# Reviewing a minibinder against cytochrome C

The surface of cytochrome C covered by this 91-residue minibinder combined a short helical stretch with two loops. The loops presented hydrophobic side chains alongside backbone groups available for hydrogen bonding.

Target sequence: MRSITVRLAKTSHTLGGIMATLILSTAIMSPAVAADIPAIYNDSCAACHDSGALNAPKKGDKAAWSALKQKKGMPALVNAVKSGMIQMPAGGLCEQCQDDDYRQLIDYMSK

Starting binder sequence: SLEALKNKVLAAADEVEAVLKILRVKFKNAPPPADPEDPHDFSYARIKQFIKLIKEIKDIINSPAMSGSATKLRAYYKILKHMLSQVEAGL

The predicted pose of the binder on its target:
Amino acid sequence: MRSITVRLAKTSHTLGGIMATLILSTAIMSPAVAADIPAIYNDSCAACHDSGALNAPKKGDKAAWSALKQKKGMPALVNAVKSGMIQMPAGGLCEQCQDDDYRQLIDYMSK
Amino acid sequence: SLEALKNKVLAAADEVEAVLKILRVKFKNAPPPADPEDPHDFSYARIKQFIKLIKEIKDIINSPAMSGSATKLRAYYKILKHMLSQVEAGL
Repeated sequence: MRSITVRLAKTSHTLGGIMATLILSTAIMSPAVAADIPAIYNDSCAACHDSGALNAPKKGDKAAWSALKQKKGMPALVNAVKSGMIQMPAGGLCEQCQDDDYRQLIDYMSK
Repeated sequence: SLEALKNKVLAAADEVEAVLKILRVKFKNAPPPADPEDPHDFSYARIKQFIKLIKEIKDIINSPAMSGSATKLRAYYKILKHMLSQVEAGL
């Protein structure tokens, strides 16, 4: 008749600090920035392709873009952007664009 | 300032036009290019078209709707500086 409680209180609290560290590593891996075609268009293409300046095919001119796609094909249009012309720098004003970005930009202007 | 940027862009357009007018004289009696669809070649017809287009872009830059956009004005400046380099190479 009398249980003596022995306090085992010294080794259970050092494991809690490791659990907090694992939560922080997942937050850092999340931010991926996807290509934002409307934003790239507005920054790189819109000055000429909104207004038709320098005889640029206008964004939304379905007939003009359809005729270009039918005459040259999408691969040749992408290559024309990449090589540039007298009135359009090589790659347009998008120094970071890849071939698939140019394809998407042409499709965006074709709508 | 936005007004200073606009004047800088207009000055670049004036430089391109001046070089195009020199090229127009140079190419007046030149034979047409072997590939008229080559986007890098000059012809008398293309030079005359570019002079017309440069005058039109100056009107666009001076319009109230366009001259209020620093982003578009900077894009025009870059394009005009590129054109200047291209047309100077034709001299």

A binder loop carrying Pro39, His40 and Phe42 lay against target Gly84, Met85 and Ile86. The binder's second helix covered target Ala53 to Asn55, Ile86 and Gln87, while its third helix spanned the patch from target Ala47 to the loop between Met85 and Leu93.

All structures and effects on binding described here were computed, and none was tested experimentally. Each mutant was made from, and compared with, the best design so far, initially the starting binder.

## 1. Proline 39 to glutamate

Changing proline 39 to glutamate left the modelled interface about the same. Both residues rested against target Met85, suggesting that this binder loop did not need proline's rigid ring. Nearby gains and losses included a new hydrogen bond from binder His82 to the target Met88 backbone and a broken salt bridge between binder Lys72 and target Asp50.

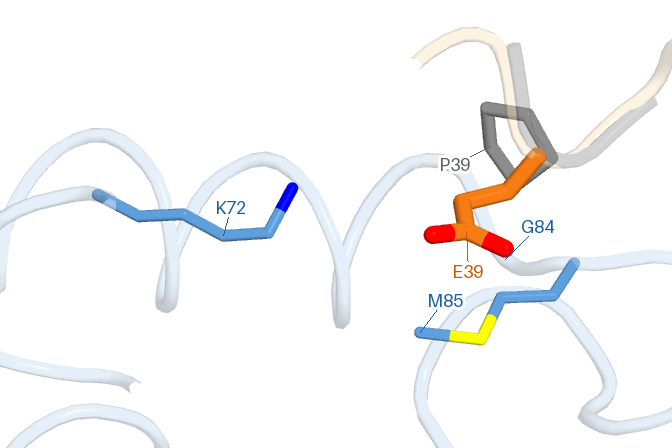
Proline 39 to glutamate, with the old side chain gray, the new one orange, and target Lys72, Gly84 and Met85 blue. The close-ups each come from a single predicted structure, whose polar contacts are dashed; the discussion ignores those that don't recur across predictions.

## 2. Tyrosine 76 to tryptophan

With tyrosine 76 changed to tryptophan, the modelled interface deteriorated. This third-helix tyrosine had touched target Ala47 and Cys48 and hydrogen-bonded to the Ala47 backbone. The mutant could not be placed reliably, perhaps because tryptophan is bulkier and lacks the hydroxyl.

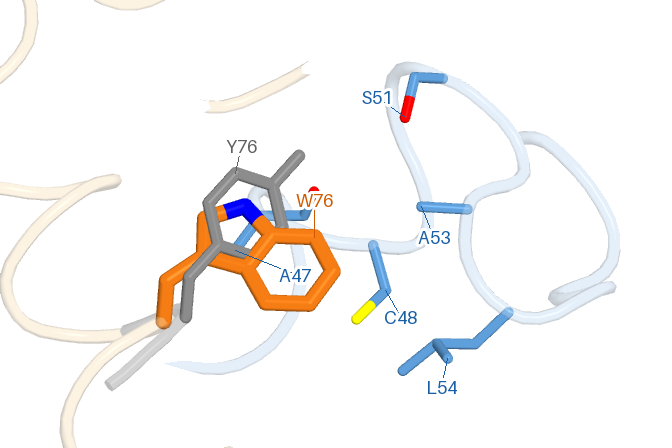
Tyrosine 76 to tryptophan, beside target Ala47, Cys48, Ser51, Ala53 and Leu54.

## 3. Histidine 40 to lysine

The loop change of histidine 40 to lysine made little difference to the modelled interface. Histidine had contacted target Met85 and hydrogen-bonded to the Gly84 backbone. Lysine bonded to the target Ser83 backbone instead, apparently an even trade.

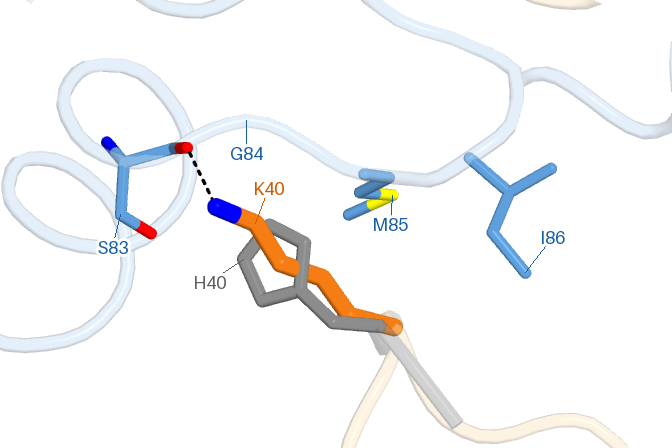
Histidine 40 to lysine, with target Ser83, Gly84, Met85 and Ile86.

## 4. Histidine 40 to tyrosine and glutamine 86 to phenylalanine

The modelled interface held steady when histidine 40 to tyrosine was paired with glutamine 86 to phenylalanine. Tyrosine lay along target Gly84 to Ile86, replacing the Gly84 hydrogen bond with bonds to the Ser83 and Met85 backbones. On the third helix, phenylalanine kept glutamine's contact with target Ile86. The broader loop contact brought no net benefit in this pairing.

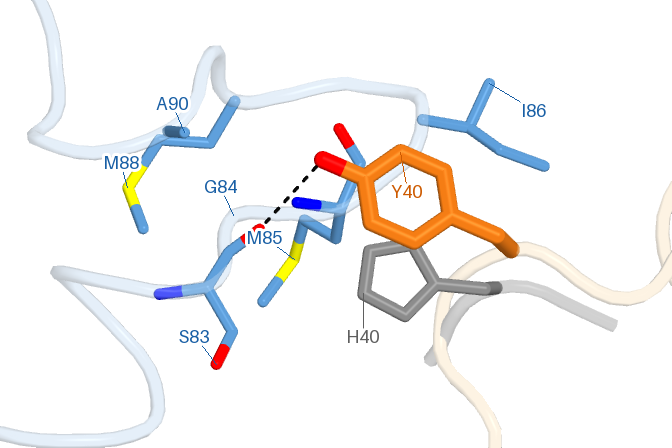
Histidine 40 to tyrosine, near target Ser83 to Ile86, Met88 and Ala90.

## 5. Histidine 82 to asparagine

Changing histidine 82 to asparagine caused the modelled interface to deteriorate. From the third helix, histidine had hydrogen-bonded to the backbones of target Met85 and Ile86 while leaning on Met88 and Pro89. No dependable bound arrangement emerged for the mutant. Asparagine can also form hydrogen bonds, but probably lacked the reach and packing surface of the ring.

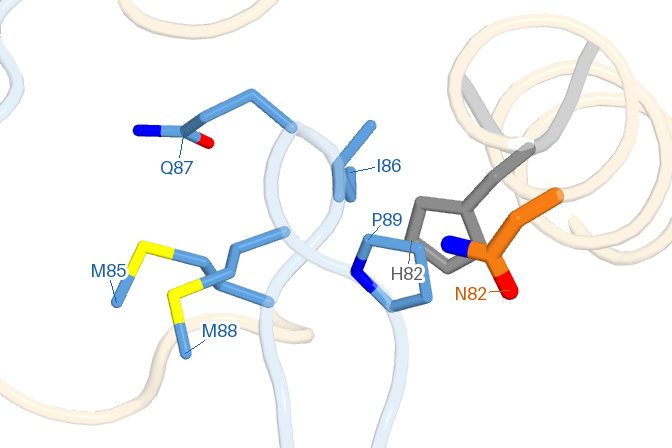
Histidine 82 to asparagine, against the target loop from Met85 to Pro89.

## 6. Alanine 75 to leucine

The modelled interface deteriorated on changing alanine 75 to leucine. This third-helix alanine had only grazed target Ala47 and Leu93, and the mutant's placement was uncertain. A branched, wholly nonpolar side chain may have been a poor match for the shape or polarity of that space.

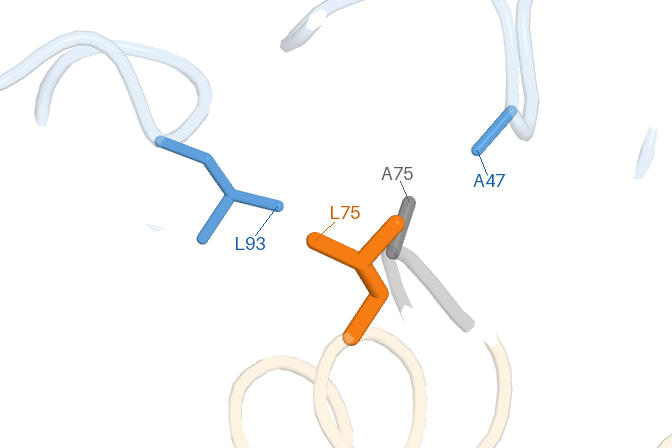
Alanine 75 to leucine, with target Ala47 and Leu93.

## 7. Aspartate 41 to leucine and phenylalanine 50 to tyrosine

Together, aspartate 41 to leucine and phenylalanine 50 to tyrosine left the modelled interface essentially level. Either loop residue at 41 merely brushed target Ile86. On the second helix, tyrosine preserved the packing against target Ile86 and exchanged packing against Gln87 for a hydrogen bond to it.

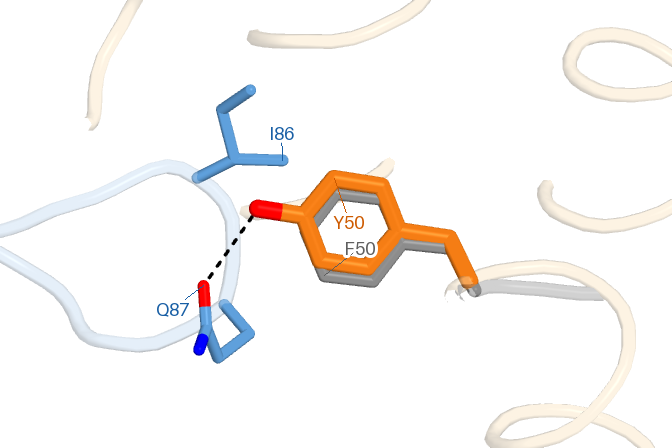
Phenylalanine 50 to tyrosine, beside target Ile86 and Gln87.

## 8. Histidine 82 to leucine and methionine 83 to asparagine

Combining histidine 82 to leucine with methionine 83 to asparagine made the modelled interface deteriorate sharply. The mutant had no trustworthy position on the target. Leucine could not supply histidine's side-chain hydrogen bonds, and asparagine put a short polar group where methionine had met target Leu54 and Gln87. Either change could have contributed.

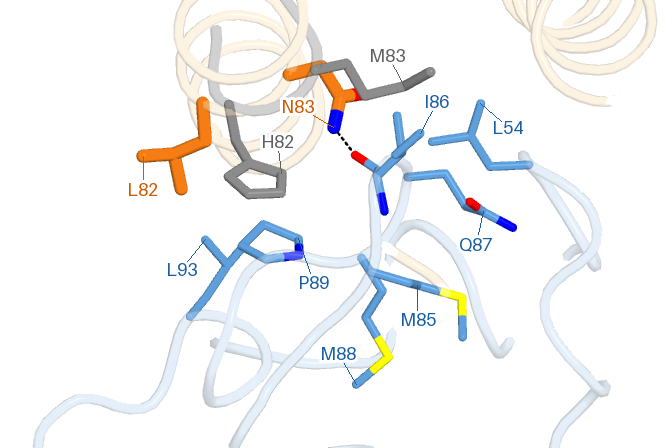
Histidine 82 to leucine and methionine 83 to asparagine, with target Leu54, Met85 to Pro89, and Leu93.

## 9. Alanine 75 to tryptophan

After the change of alanine 75 to tryptophan, the modelled interface deteriorated. Alanine's light touch on target Ala47 and Leu93 gave way to no reliably predicted contacts. As with leucine, hydrophobic bulk seemed ill suited to this position.

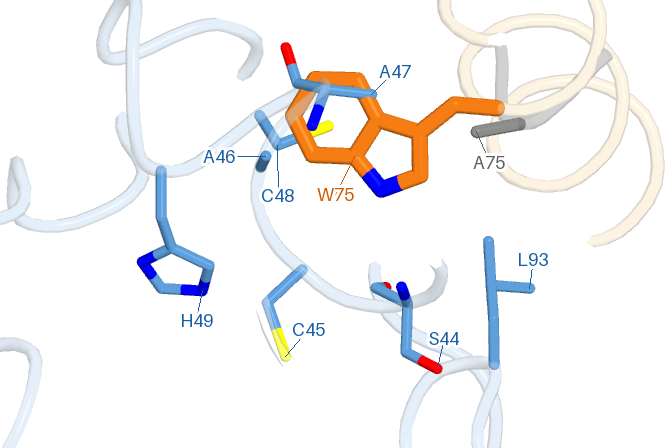
Alanine 75 to tryptophan, superimposed on the earlier design's pose, with target Ser44 to His49 and Leu93.

## 10. Phenylalanine 50 to tryptophan

Phenylalanine 50 to tryptophan led the modelled interface to deteriorate. Phenylalanine had nestled against target Ile86 and Gln87, whereas the mutant's binding geometry remained unresolved. Since tyrosine was tolerated in mutant 7, the site may have had room for a single ring but not a fused pair.

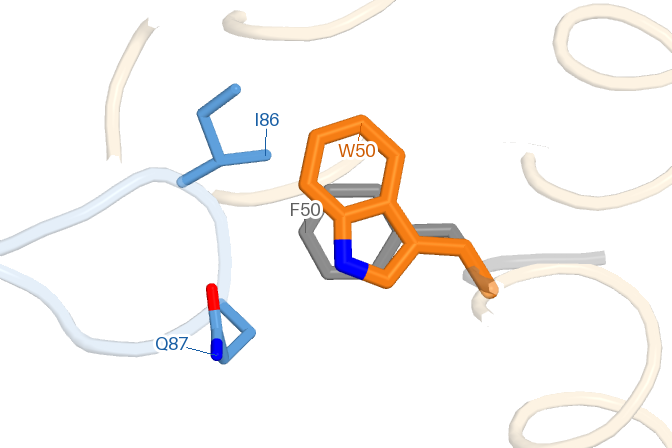
Phenylalanine 50 to tryptophan, next to target Ile86 and Gln87.

## 11. Isoleucine 57 to glutamate

The modelled interface was much the same with isoleucine 57 changed to glutamate. This second-helix position still contacted target Ala53 and Leu54, and it gained a hydrogen bond to the Leu54 backbone. The cost of partly burying a charge may have offset that bond.

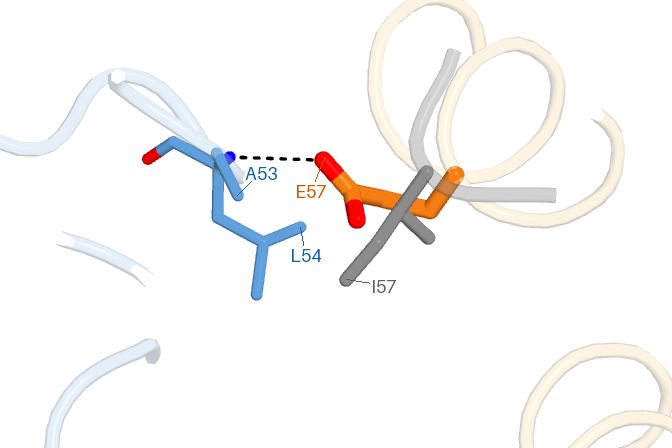
Isoleucine 57 to glutamate, alongside target Ala53 and Leu54.

## 12. Methionine 83 to isoleucine

With methionine 83 changed to isoleucine, the modelled interface neither improved nor deteriorated appreciably. Both side chains reached target Leu54 and Gln87 from the third helix, suggesting that hydrophobic contact mattered more here than exact shape.

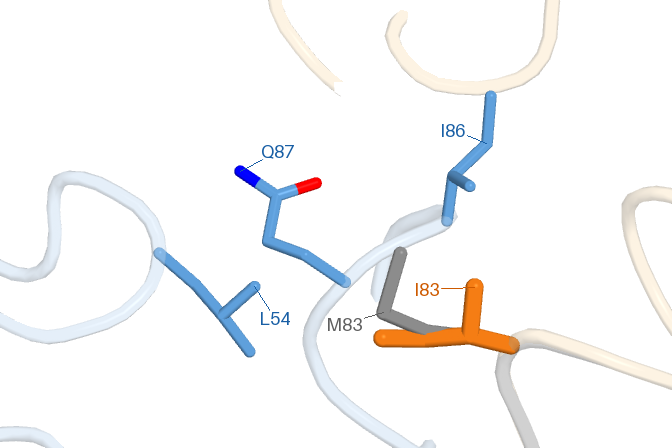
Methionine 83 to isoleucine, with target Leu54, Ile86 and Gln87.

## 13. Lysine 78 to tryptophan and histidine 82 to valine

When lysine 78 to tryptophan accompanied histidine 82 to valine, the modelled interface deteriorated severely. Lysine had rested on target Leu93, and histidine had bonded to the backbone of the same target loop; the mutant could not be positioned with confidence. Losing histidine was a plausible cause, given mutant 5, but tryptophan's share was unknown.

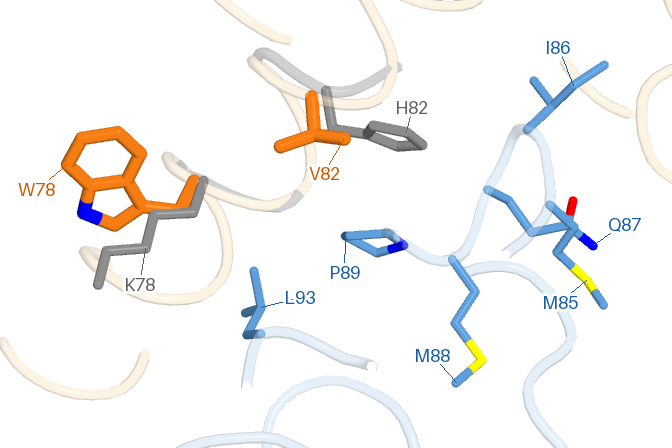
Lysine 78 to tryptophan and histidine 82 to valine, near target Met85 to Pro89 and Leu93.

## 14. Alanine 75 to asparagine

Changing alanine 75 to asparagine improved the modelled interface greatly. Where alanine had scarcely reached the target, asparagine hydrogen-bonded to the backbone of target Asp43 and pressed against Leu93. Binder Ile79 also gained contact with target Pro89. The contrast with leucine and tryptophan suggested that this space suited a compact polar group able to pair with the backbone. This mutant replaced the starting binder as the best design so far.

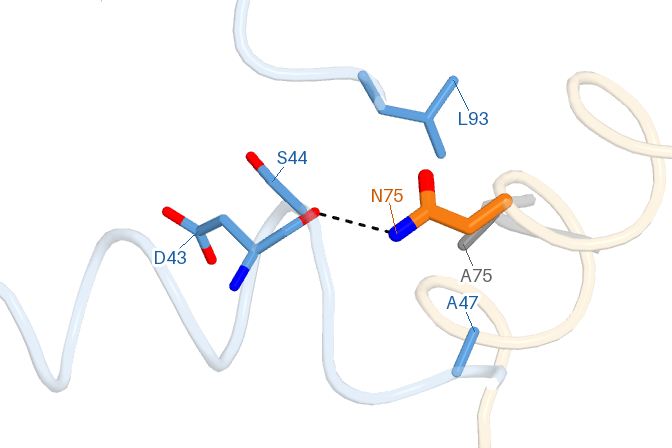
Alanine 75 to asparagine, among target Asp43, Ser44, Ala47 and Leu93.

## 15. Isoleucine 79 to valine

Isoleucine 79 to valine, made in the Asn75 binder, improved the modelled interface. Both third-helix residues touched target Pro89 and Leu93, so the contacts did not explain the gain, although a smaller side chain may have eased the fit. Valine was carried forward.

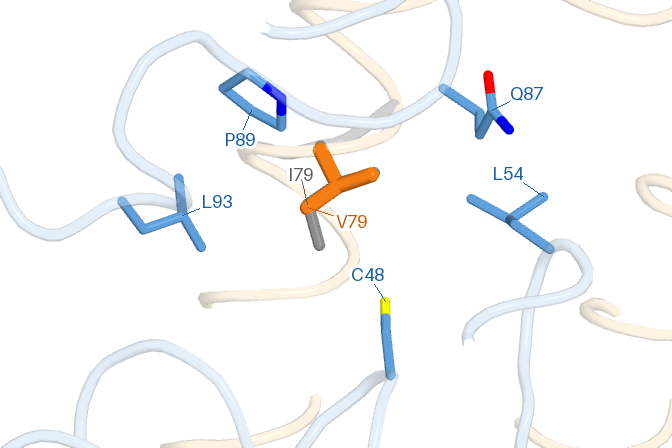
Isoleucine 79 to valine, with target Cys48, Leu54, Gln87, Pro89 and Leu93.

## 16. Aspartate 41 to isoleucine and phenylalanine 42 to leucine

The modelled interface improved when aspartate 41 to isoleucine and phenylalanine 42 to leucine were made together in the binder loop. Position 41 still only skimmed target Ile86, position 42 stayed against it, and binder His40 lost its packing with target Met85. These contacts offered no clear explanation, and neither change was tested alone. Both joined the best design so far.

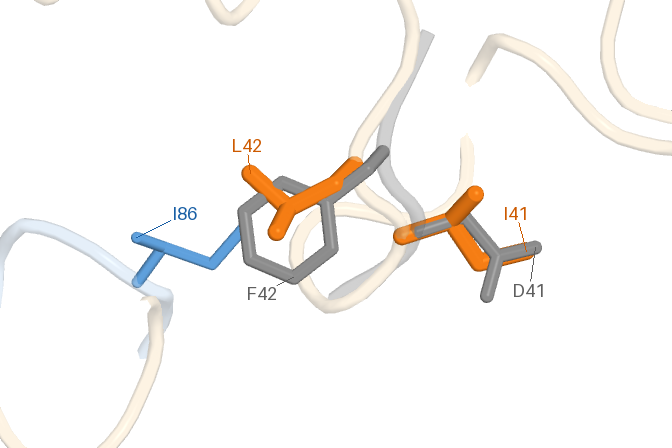
Aspartate 41 to isoleucine and phenylalanine 42 to leucine, beside target Ile86.

## 17. Lysine 78 to arginine

Changing lysine 78 to arginine had no appreciable effect on the modelled interface. Both long, positively charged side chains lay against target Leu93, presumably through their hydrocarbon portions. Lysine was retained.

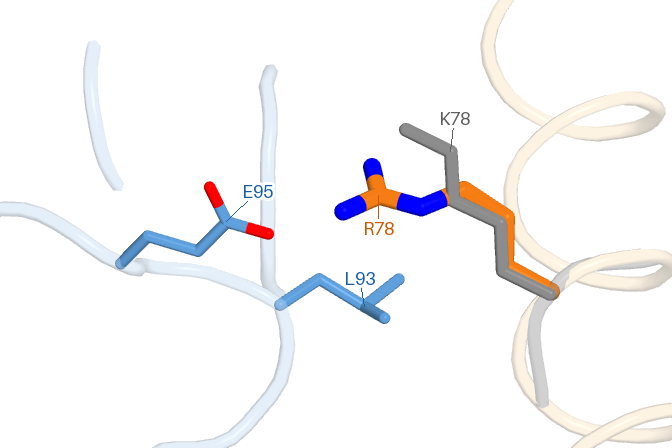
Lysine 78 to arginine, with target Leu93 and Glu95.

## The best design and what the predictions favored

Mutant 16 was the best overall, carrying Ile41, Leu42, Asn75 and Val79. Its modelled interface was confidently predicted and greatly improved over that of the starting binder.

Final binder sequence: SLEALKNKVLAAADEVEAVLKILRVKFKNAPPPADPEDPHILSYARIKQFIKLIKEIKDIINSPAMSGSATKLRNYYKVLKHMLSQVEAGL

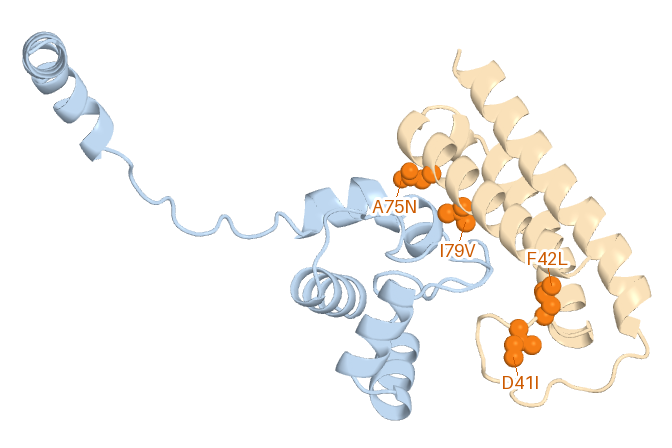
The final complex, with the target pale blue, the binder pale orange, and side chains that differ from the start as orange spheres.

The predictions favored a third helix whose side chains hydrogen-bonded to the target's backbone: binder Asn75 to target Asp43, Tyr76 to target Ala47, and His82 to target Met85 and Ile86. Around these, they favored moderately sized hydrophobic residues, with valine at binder 79 against target Pro89 and Leu93, methionine or isoleucine at binder 83 against target Leu54, and a single aromatic ring at binder 50 against target Ile86. In the binder loop, Ile41 and Leu42 were preferred as a pair.

Binder positions 39, 40 and 57 tolerated the alternatives tried, and position 78 accepted either lysine or arginine. The predictions argued against replacing binder His82, placing leucine or tryptophan at 75, or enlarging the rings at 50 and 76 to tryptophan.